# Designing a minibinder against PD-L1

A tyrosine sits among the strands of programmed cell death 1 ligand 1 (PD-L1), on a face it shares with an isoleucine, a methionine and several charged residues. The starting design, a 74-residue minibinder, laid two helices across this face. All structures and binding effects below came from computation rather than measurement.

Target sequence: MRIFAVFIFMTYWHLLNAFTVTVPKDLYVVEYGSNMTIECKFPVEKQLDLAALIVYWEMEDKNIIQFVHGEEDLKVQHSSYRQRARLLKDQLSLGNAALQITDVKLQDAGVYRCMISYGGADYKRITVKVNAPYNKINQRILVVDPVTSEHELTCQAEGYPKAEVIWTSSDHQVLSGD

Starting binder: EEEEAKEKLERIKELLRMANAMRASMEARLERAKNKKGGDDDDDDDNEEEVESLEKTEKQFDDMFAPLIMRELQ

Modelled complex:
């Protein structure tokens, strides 16, 4: 009895004091070709201890950032992010693990995960949607319903439209709510 | 119920995939450090320190994922 009560109390205490990563935003809508910075926050009370910090950013199955012992390991970075992605190291002492991606591409749309270890560990998900004007990409097969003559642009990039890619008409016409 | 269980399973799969990816990258780094043992000298101090540091980091990677997986199992 007393052993189980102590175990339950220790588990409850741990949950109350668990290391928690938070996100100011769990959804970003960014423009194709722009730069984005997505953020995960973690508790830092006084001075950041880089020797205790691990920051890991990925998108789906692609490694973007592996920051260990105060250094990024660029050898594990997925080639699609090479020279476009970095961790903003000056933000770490503020408890902000900020991933900057420049020249946002359609394939950058998706679910990002930040995993942070700093005395404890936690992770969060962030969804990124990329808003792309139709004529700027010039990759379209449109299935237009010939019965309605509506100009709702439904777009397929080669092989598959990704749900996190938002296509817009350059003439800015949305004719149907259906 | 079933939808909650599916979400937990997906999070556990996520954690396992991340753990495997980080372990693979660390194993590659550790192997490179072990292979830096070059000359005919038996002065392993610098190389042994790097290997020991990498082994501690590998354990840190493993220790960060286990409690997160256990949280999902509860």
């Amino acid at each position: 009895m007393r052993i189980f009560a102590v175990f339950i109390f220790m588990t409850y205490w741990h949950l109350l004091n668990a290391f928690t990563v938070t996100v100011p935003k769990d959804l970003y809508v960014v423009e194709y070709g722009s730069n984005m910075t997505i953020e995960c926050k973690f508790p830092v009370e006084k001075q950041l201890d880089l020797a205790a910090l691990i920051v890991y950013w990925e998108m789906e199955d692609k490694n973007i950032i592996q920051f260990v012992h105060g250094e990024e390991d660029l050898k594990v970075q997925h080639s699609s992010y090479r020279q476009r992605a970095r961790l903003l190291k000056d933000q770490l002492s503020l408890g902000n693990a900020a991933l900057q991606i420049t020249d946002v591409k359609l394939q950058d749309a998706g679910v990002y995960r930040c995993m942070i270890s700093y005395g404890g560990a936690d992770y969060k998900r962030i969804t990124v949607k990329v808003n792309a004007p139709y004529n700027k990409i010039n990759q379209r097969i449109l299935v237009v319903d010939p019965v309605t003559s509506e100009h709702e642009l439904t777009c397929q990039a080669e092989g598959y439209p990704k749900a996190e890619v938002i296509w817009t008409s350059s003439d800015h016409q949305v004719l149907s709510g259906d | 119920e079933e939808e909650e269980a599916k979400e937990k399973l997906e999070r556990i799969k996520e954690l396992l995939r991340m753990a495997n990816a980080m372990r693979a990258s660390m194993e590659a780094r550790l192997e490179r450090a072990k292979n830096k043992k070059g000359g005919d000298d038996d002065d392993d101090d610098d190389n042994e320190e790097e290997v020991e540091s990498l082994e501690k980091t590998e354990k840190q990677f493993d220790d960060m994922f286990a409690p997160l997986i256990m949280r999902e199992l509860q």

Each design was made from, and compared with, the working design, meaning the best one up to that point. All substitutions were in the binder.

## 1. p.Gln60Leu + p.Phe61Val

The predicted effect of p.Gln60Leu + p.Phe61Val on binding was essentially null. On helix 2, leucine stayed against target Ile54 but could not keep glutamine's hydrogen bond to the target's Ala52 backbone. Valine lost phenylalanine's packing on target Ile54 and Val68. Why these losses cost so little was unclear, and the working design stayed.

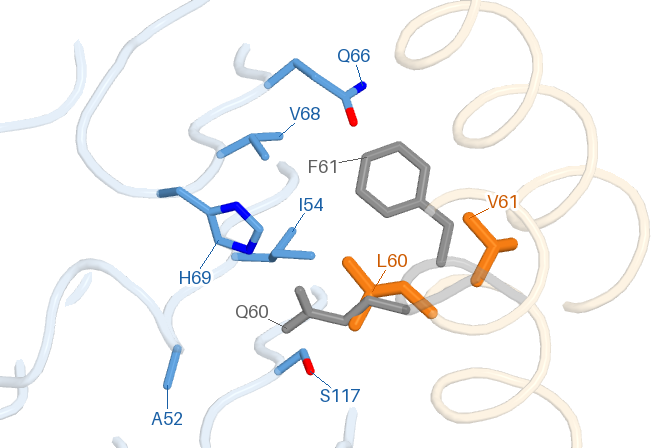
p.Gln60Leu + p.Phe61Val near target Ile54 and Val68, with old side chains gray, new ones orange and target residues blue. In every panel, a dashed line is a polar contact in that particular model; the text counts only contacts that most of the models share.

## 2. p.Arg11Val + p.Arg17Asn

It seemed that p.Arg11Val + p.Arg17Asn left predicted affinity lower. On helix 1, Arg11 had lain against the like-charged target Arg125, while Arg17 had made a salt bridge with target Glu58 and a hydrogen bond to its Glu60 backbone. The variant could not be placed reliably, perhaps because neutral asparagine could not replace that bridge.

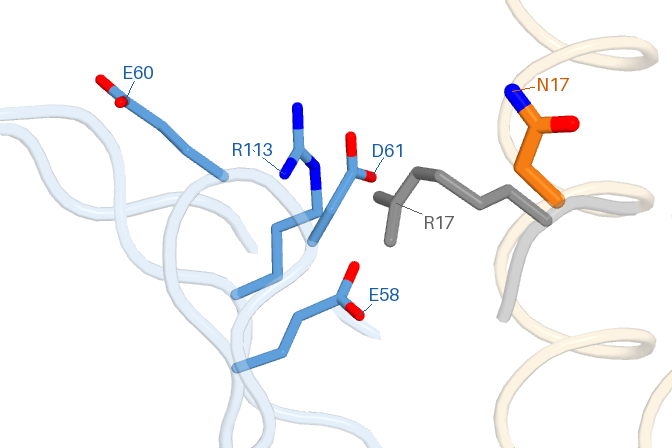
p.Arg17Asn beside target Glu58, Glu60 and Arg113.

## 3. p.Met22Arg + p.Ser25Tyr

The bottom line on p.Met22Arg + p.Ser25Tyr was predicted binding about unaffected. Arg22 kept methionine's packing on target Tyr56 and hydrogen-bonded to it, Asn63 and Gln66. Tyr25 traded serine's bond to target Gln66 for bonds to Asp73 and the Val76 backbone. Losses elsewhere, including binder Met18's packing on target Tyr56, may have offset these gains. Neither substitution was kept.

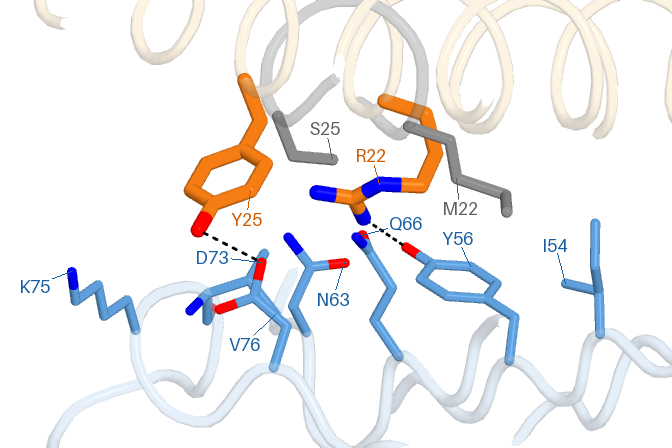
p.Met22Arg + p.Ser25Tyr near target Tyr56, Gln66 and Asp73.

## 4. p.Met18Tyr + p.Arg71Leu

Introducing p.Met18Tyr + p.Arg71Leu brought a decline in predicted binding, with no dependable pose. Flexible Met18 had nestled among target Tyr56, Glu58, Met115 and Tyr123, where a rigid ring may have fitted poorly. Leucine also removed the charge that had paired binder Arg71 with target Asp122.

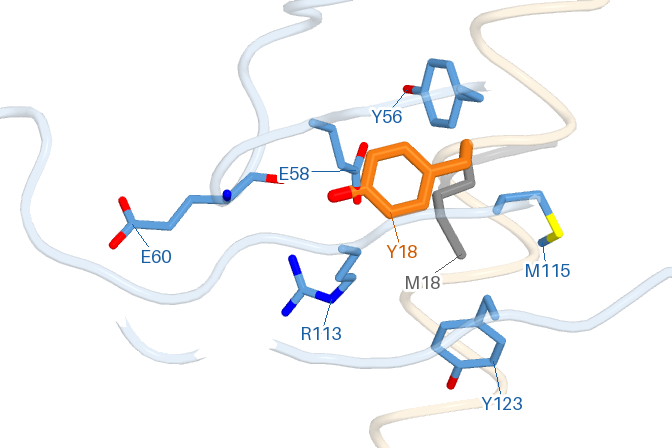
p.Met18Tyr, laid onto the earlier design's pose, among target Tyr56, Met115 and Tyr123.

## 5. p.Arg11Ala + p.Arg17Ser

With p.Arg11Ala + p.Arg17Ser, the binder was expected to hold the target less tightly. As in design 2, the pose became uncertain. Loss of the salt bridge to target Glu58 again offered an explanation, although the two arginines were never changed separately.

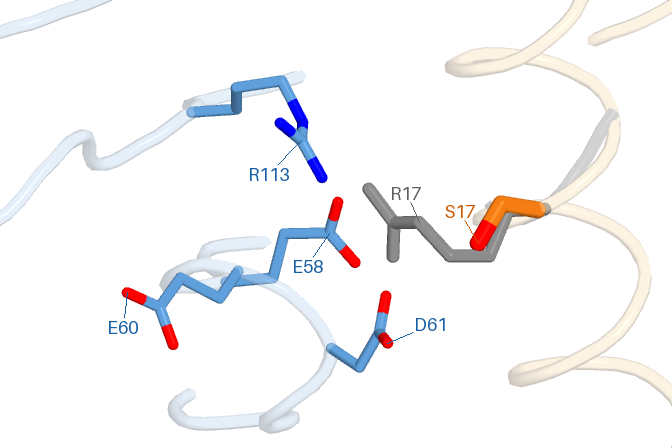
p.Arg17Ser beside target Glu58, Glu60 and Arg113.

## 6. p.Ser25Gly + p.Phe61Tyr

The p.Ser25Gly + p.Phe61Tyr variant showed improved predicted binding. Glycine gave up serine's hydrogen bond to target Gln66, but the new Tyr61 hydroxyl and the binder's Met22 backbone both bonded to that glutamine. The ring still rested on target Ile54, so tyrosine plausibly suited a spot where nonpolar and polar surfaces met. This became the working design.

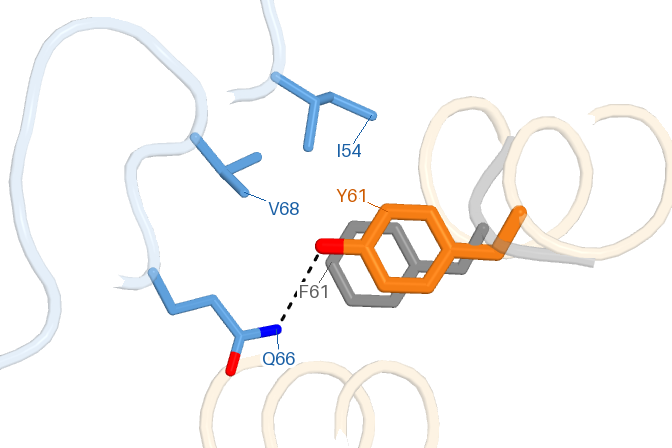
p.Phe61Tyr near target Ile54, Gln66 and Val68.

## 7. p.Thr57Lys + p.Tyr61Gly + p.Phe65Leu

The computed effect of p.Thr57Lys + p.Tyr61Gly + p.Phe65Leu on binding was strongly unfavorable, and no reliable pose emerged. Thr57 had packed on target Ile54 and Val68 and hydrogen-bonded to His69, while Phe65 had covered target Met115. Changing both while deleting the Tyr61 ring probably stripped too much from helix 2, which glycine may also have destabilized.

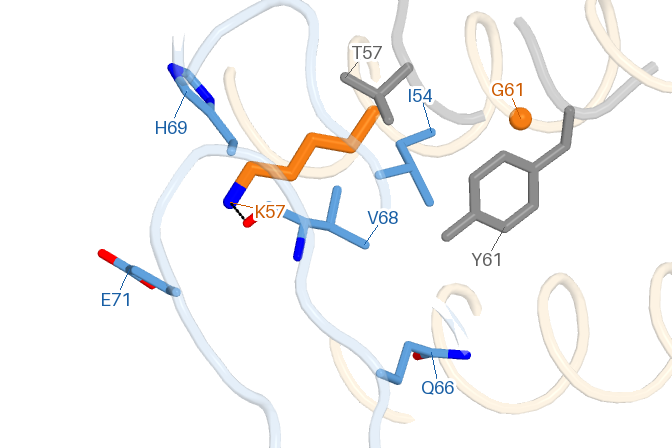
p.Thr57Lys + p.Tyr61Gly near target Ile54, Gln66 and His69.

## 8. p.Met26Gln + p.Met64Leu + p.Arg71Lys

It appeared that p.Met26Gln + p.Met64Leu + p.Arg71Lys lowered modelled affinity. Gln26 only grazed target Val68, where methionine had packed. Leu64 kept target Met115 and Ser117 but lost Ala121, and binder Phe65 came off target Met115. Lys71 preserved the salt bridge to target Asp122 and added bonds to the target backbone, so thinner packing seemed the likelier cause.

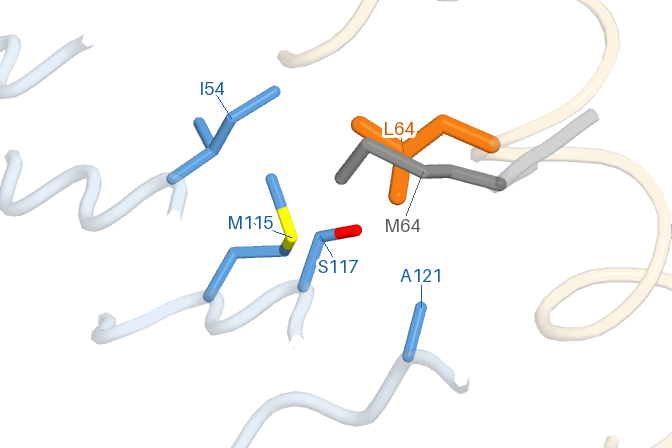
p.Met64Leu near target Met115, Ser117 and Ala121.

## 9. p.Glu14Lys + p.Gln74Met

For p.Glu14Lys + p.Gln74Met, the bottom line was poorer predicted binding. Glu14 had made salt bridges with target Arg113 and Arg125 and a hydrogen bond to Tyr123. Lysine lost these and put a positive charge beside target Arg113. Binder position 74, in a loop, made no lasting contact either way, which pointed to the charge reversal.

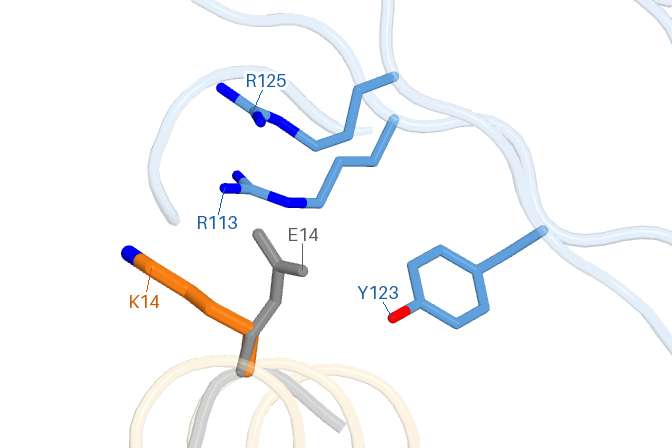
p.Glu14Lys facing target Arg113, Tyr123 and Arg125.

## 10. p.Arg29Tyr + p.Phe65Tyr

Introducing p.Arg29Tyr + p.Phe65Tyr gave a drop in computed binding. Arg29 had hydrogen-bonded to the target's Val68 backbone, whereas tyrosine only brushed target Asp73. Tyr65 packed on target Met115 as phenylalanine had. An acidic target loop may simply have preferred the long, positive arginine.

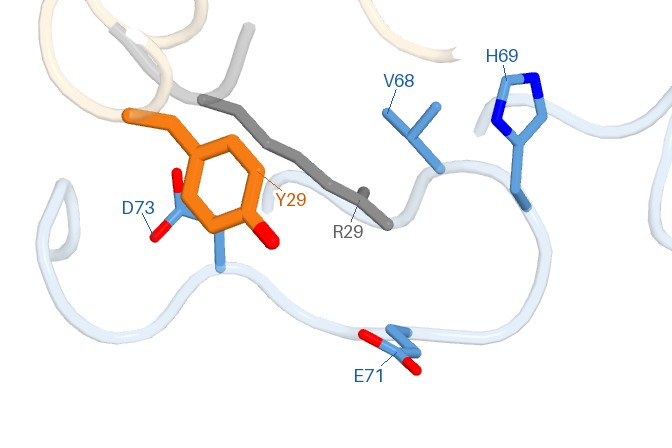
p.Arg29Tyr near target Val68, Glu71 and Asp73.

## 11. p.Met64Trp + p.Gln74Tyr

According to the prediction, p.Met64Trp + p.Gln74Tyr left the binder gripping the target less tightly. Trp64 gained target Ile54 and a hydrogen bond to Ser117 but lost Met115, and Tyr74 picked up target Met10. Binder Tyr61 lost its bond to target Gln66, suggesting that the bulky indole had disturbed its neighbor.

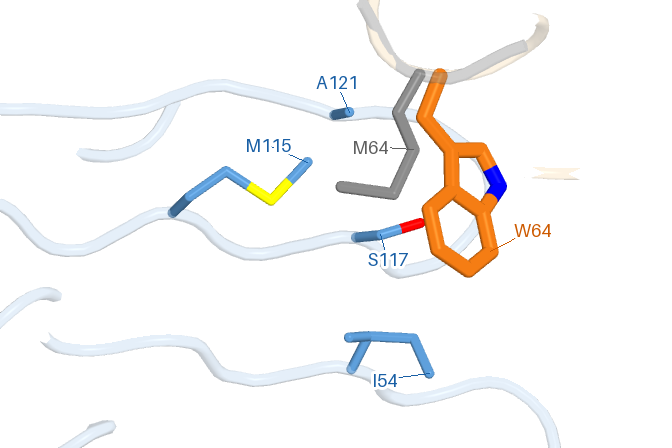
p.Met64Trp near target Ile54, Met115 and Ser117.

## 12. p.Ala21Asn + p.Met26Leu + p.Glu52Lys

The p.Ala21Asn + p.Met26Leu + p.Glu52Lys variant showed stronger modelled binding. Alanine had scarcely reached target Tyr56, but Asn21 hydrogen-bonded to it and to the target's Asp61 backbone. Leu26 lost methionine's contact with target Val68, and binder position 52 stayed off the interface. The new amide was the plausible contributor, though it was not tested alone. All three entered the working design.

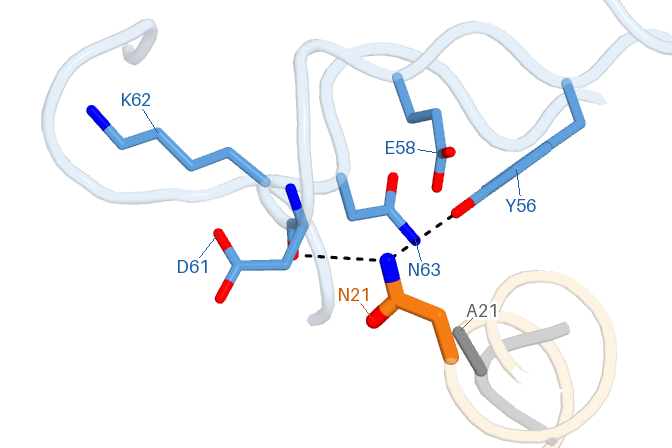
p.Ala21Asn beside target Tyr56 and Asp61.

## 13. p.Gln60Asn + p.Tyr61Thr

The predicted effect of p.Gln60Asn + p.Tyr61Thr on binding was unfavorable. Gln60 had contacted target Ile54 and His69, and Tyr61 had spanned target Ile54, Val68 and Gln66. Neither shorter replacement held a contact. Since shortening position 61 had been tolerated in design 1, the cost may have depended on the tyrosine hydroxyl or the surrounding residues.

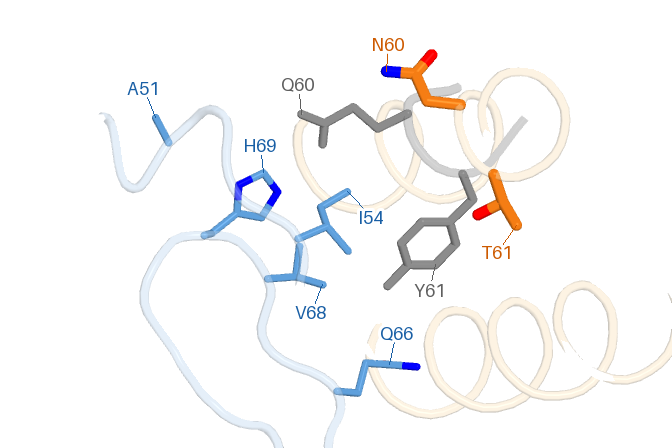
p.Gln60Asn + p.Tyr61Thr near target Ile54, Gln66 and His69.

## 14. p.Tyr61Phe + p.Phe65Asn

It seemed that p.Tyr61Phe + p.Phe65Asn left predicted affinity far lower. The binder shifted, and Phe61 lost tyrosine's contacts with target Ile54, Val68 and Gln66, only skimming Met115. Polar Asn65 abandoned target Met115. The starting design had accommodated Phe61, so asparagine or the combination was more suspect.

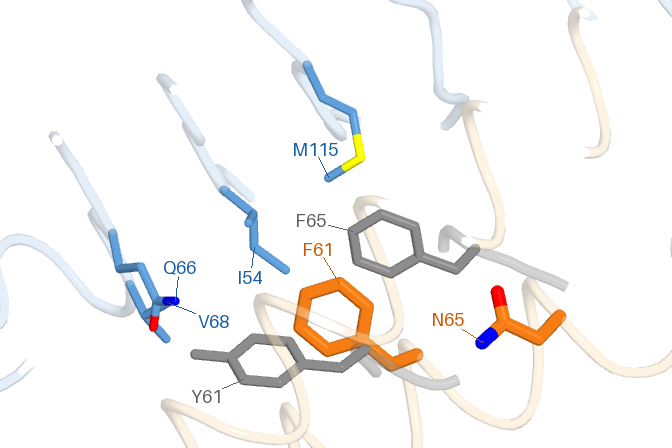
p.Tyr61Phe + p.Phe65Asn near target Ile54, Gln66 and Met115.

## 15. p.Met64Gln + p.Phe65Leu

The bottom line on p.Met64Gln + p.Phe65Leu was improved predicted binding. Met64 had packed on target Ile54, Met115 and Ser117. Glutamine instead hydrogen-bonded to target Ser117 and the backbone of Tyr118 and Gly119, apparently suiting the loop's exposed polar groups. Leu65 touched target Met115 only lightly, while binder Met22 gained target Ile54. The pair joined the working design.

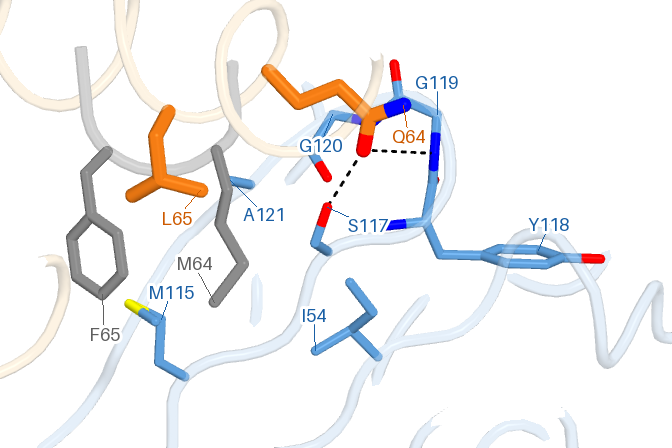
p.Met64Gln + p.Phe65Leu near target Met115, Ser117, Tyr118 and Gly119.

## 16. p.Arg32Glu + p.Leu68Trp

Introducing p.Arg32Glu + p.Leu68Trp produced a steep decline in predicted binding. Glutamate forfeited Arg32's salt bridge to target Asp73. Trp68 sat on target Gly120 and Ala121, whereas leucine had covered Ala121 and Asp122. The binder moved, and its Glu14 lost the hydrogen bond to target Tyr123. Charge reversal, added bulk or both could have displaced it.

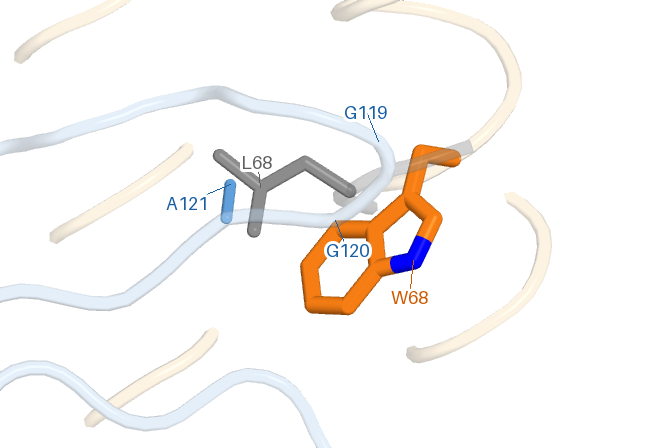
p.Leu68Trp near target Gly120 and Ala121, with the old binder laid onto the new pose.

## 17. p.Met22Phe + p.Ala28Gln

After p.Met22Phe + p.Ala28Gln, the binder was predicted to bind less tightly. Phe22 kept methionine's contacts with target Ile54, Tyr56 and Gln66 but exchanged Met115 for Val68, and Gln28 newly reached target Val76. Binder Met18 and Asn21 both lost hold of target Tyr56, perhaps crowded by the ring. The pair was dropped.

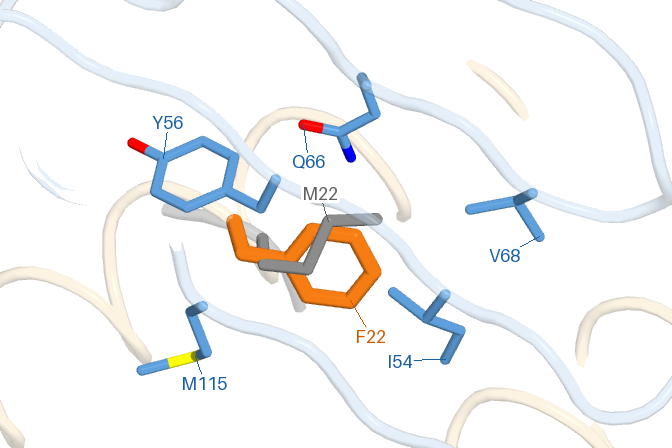
p.Met22Phe among target Ile54, Tyr56 and Met115.

## What the target favored

Design 15 was the best overall, with a confidently modelled interface and far better predicted binding than the start. It carried p.Ala21Asn + p.Ser25Gly + p.Met26Leu + p.Glu52Lys + p.Phe61Tyr + p.Met64Gln + p.Phe65Leu.

Final binder: EEEEAKEKLERIKELLRMANNMRAGLEARLERAKNKKGGDDDDDDDNEEEVKSLEKTEKQYDDQLAPLIMRELQ

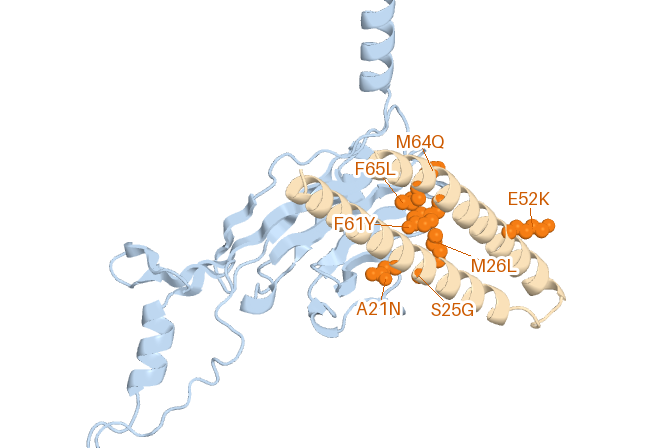
The final complex, with the target pale blue, the binder pale orange and side chains that differ from the start as orange spheres.

Because substitutions always came in groups, individual preferences remained inferences. At the center, the predictions favored flexible binder Met18 and Met22 around target Tyr56, with Asn21 hydrogen-bonding to it. On helix 2 they favored Tyr61 over target Ile54 and Met115, a glutamine at 64 for the backbone beside target Ser117, and leucine at 68 against target Ala121.

Around the rim, they favored complementary charges: binder Glu14 for target Arg113 and Arg125, and binder Arg17, Arg29, Arg32 and Arg71 for target Glu58, Glu71, Asp73 and Asp122, respectively.

The changes to avoid, on these predictions, were removing or reversing those charges, placing bulky rings at binder positions 18, 22, 64 or 68, and stripping the nonpolar contacts from positions 61 and 65 together.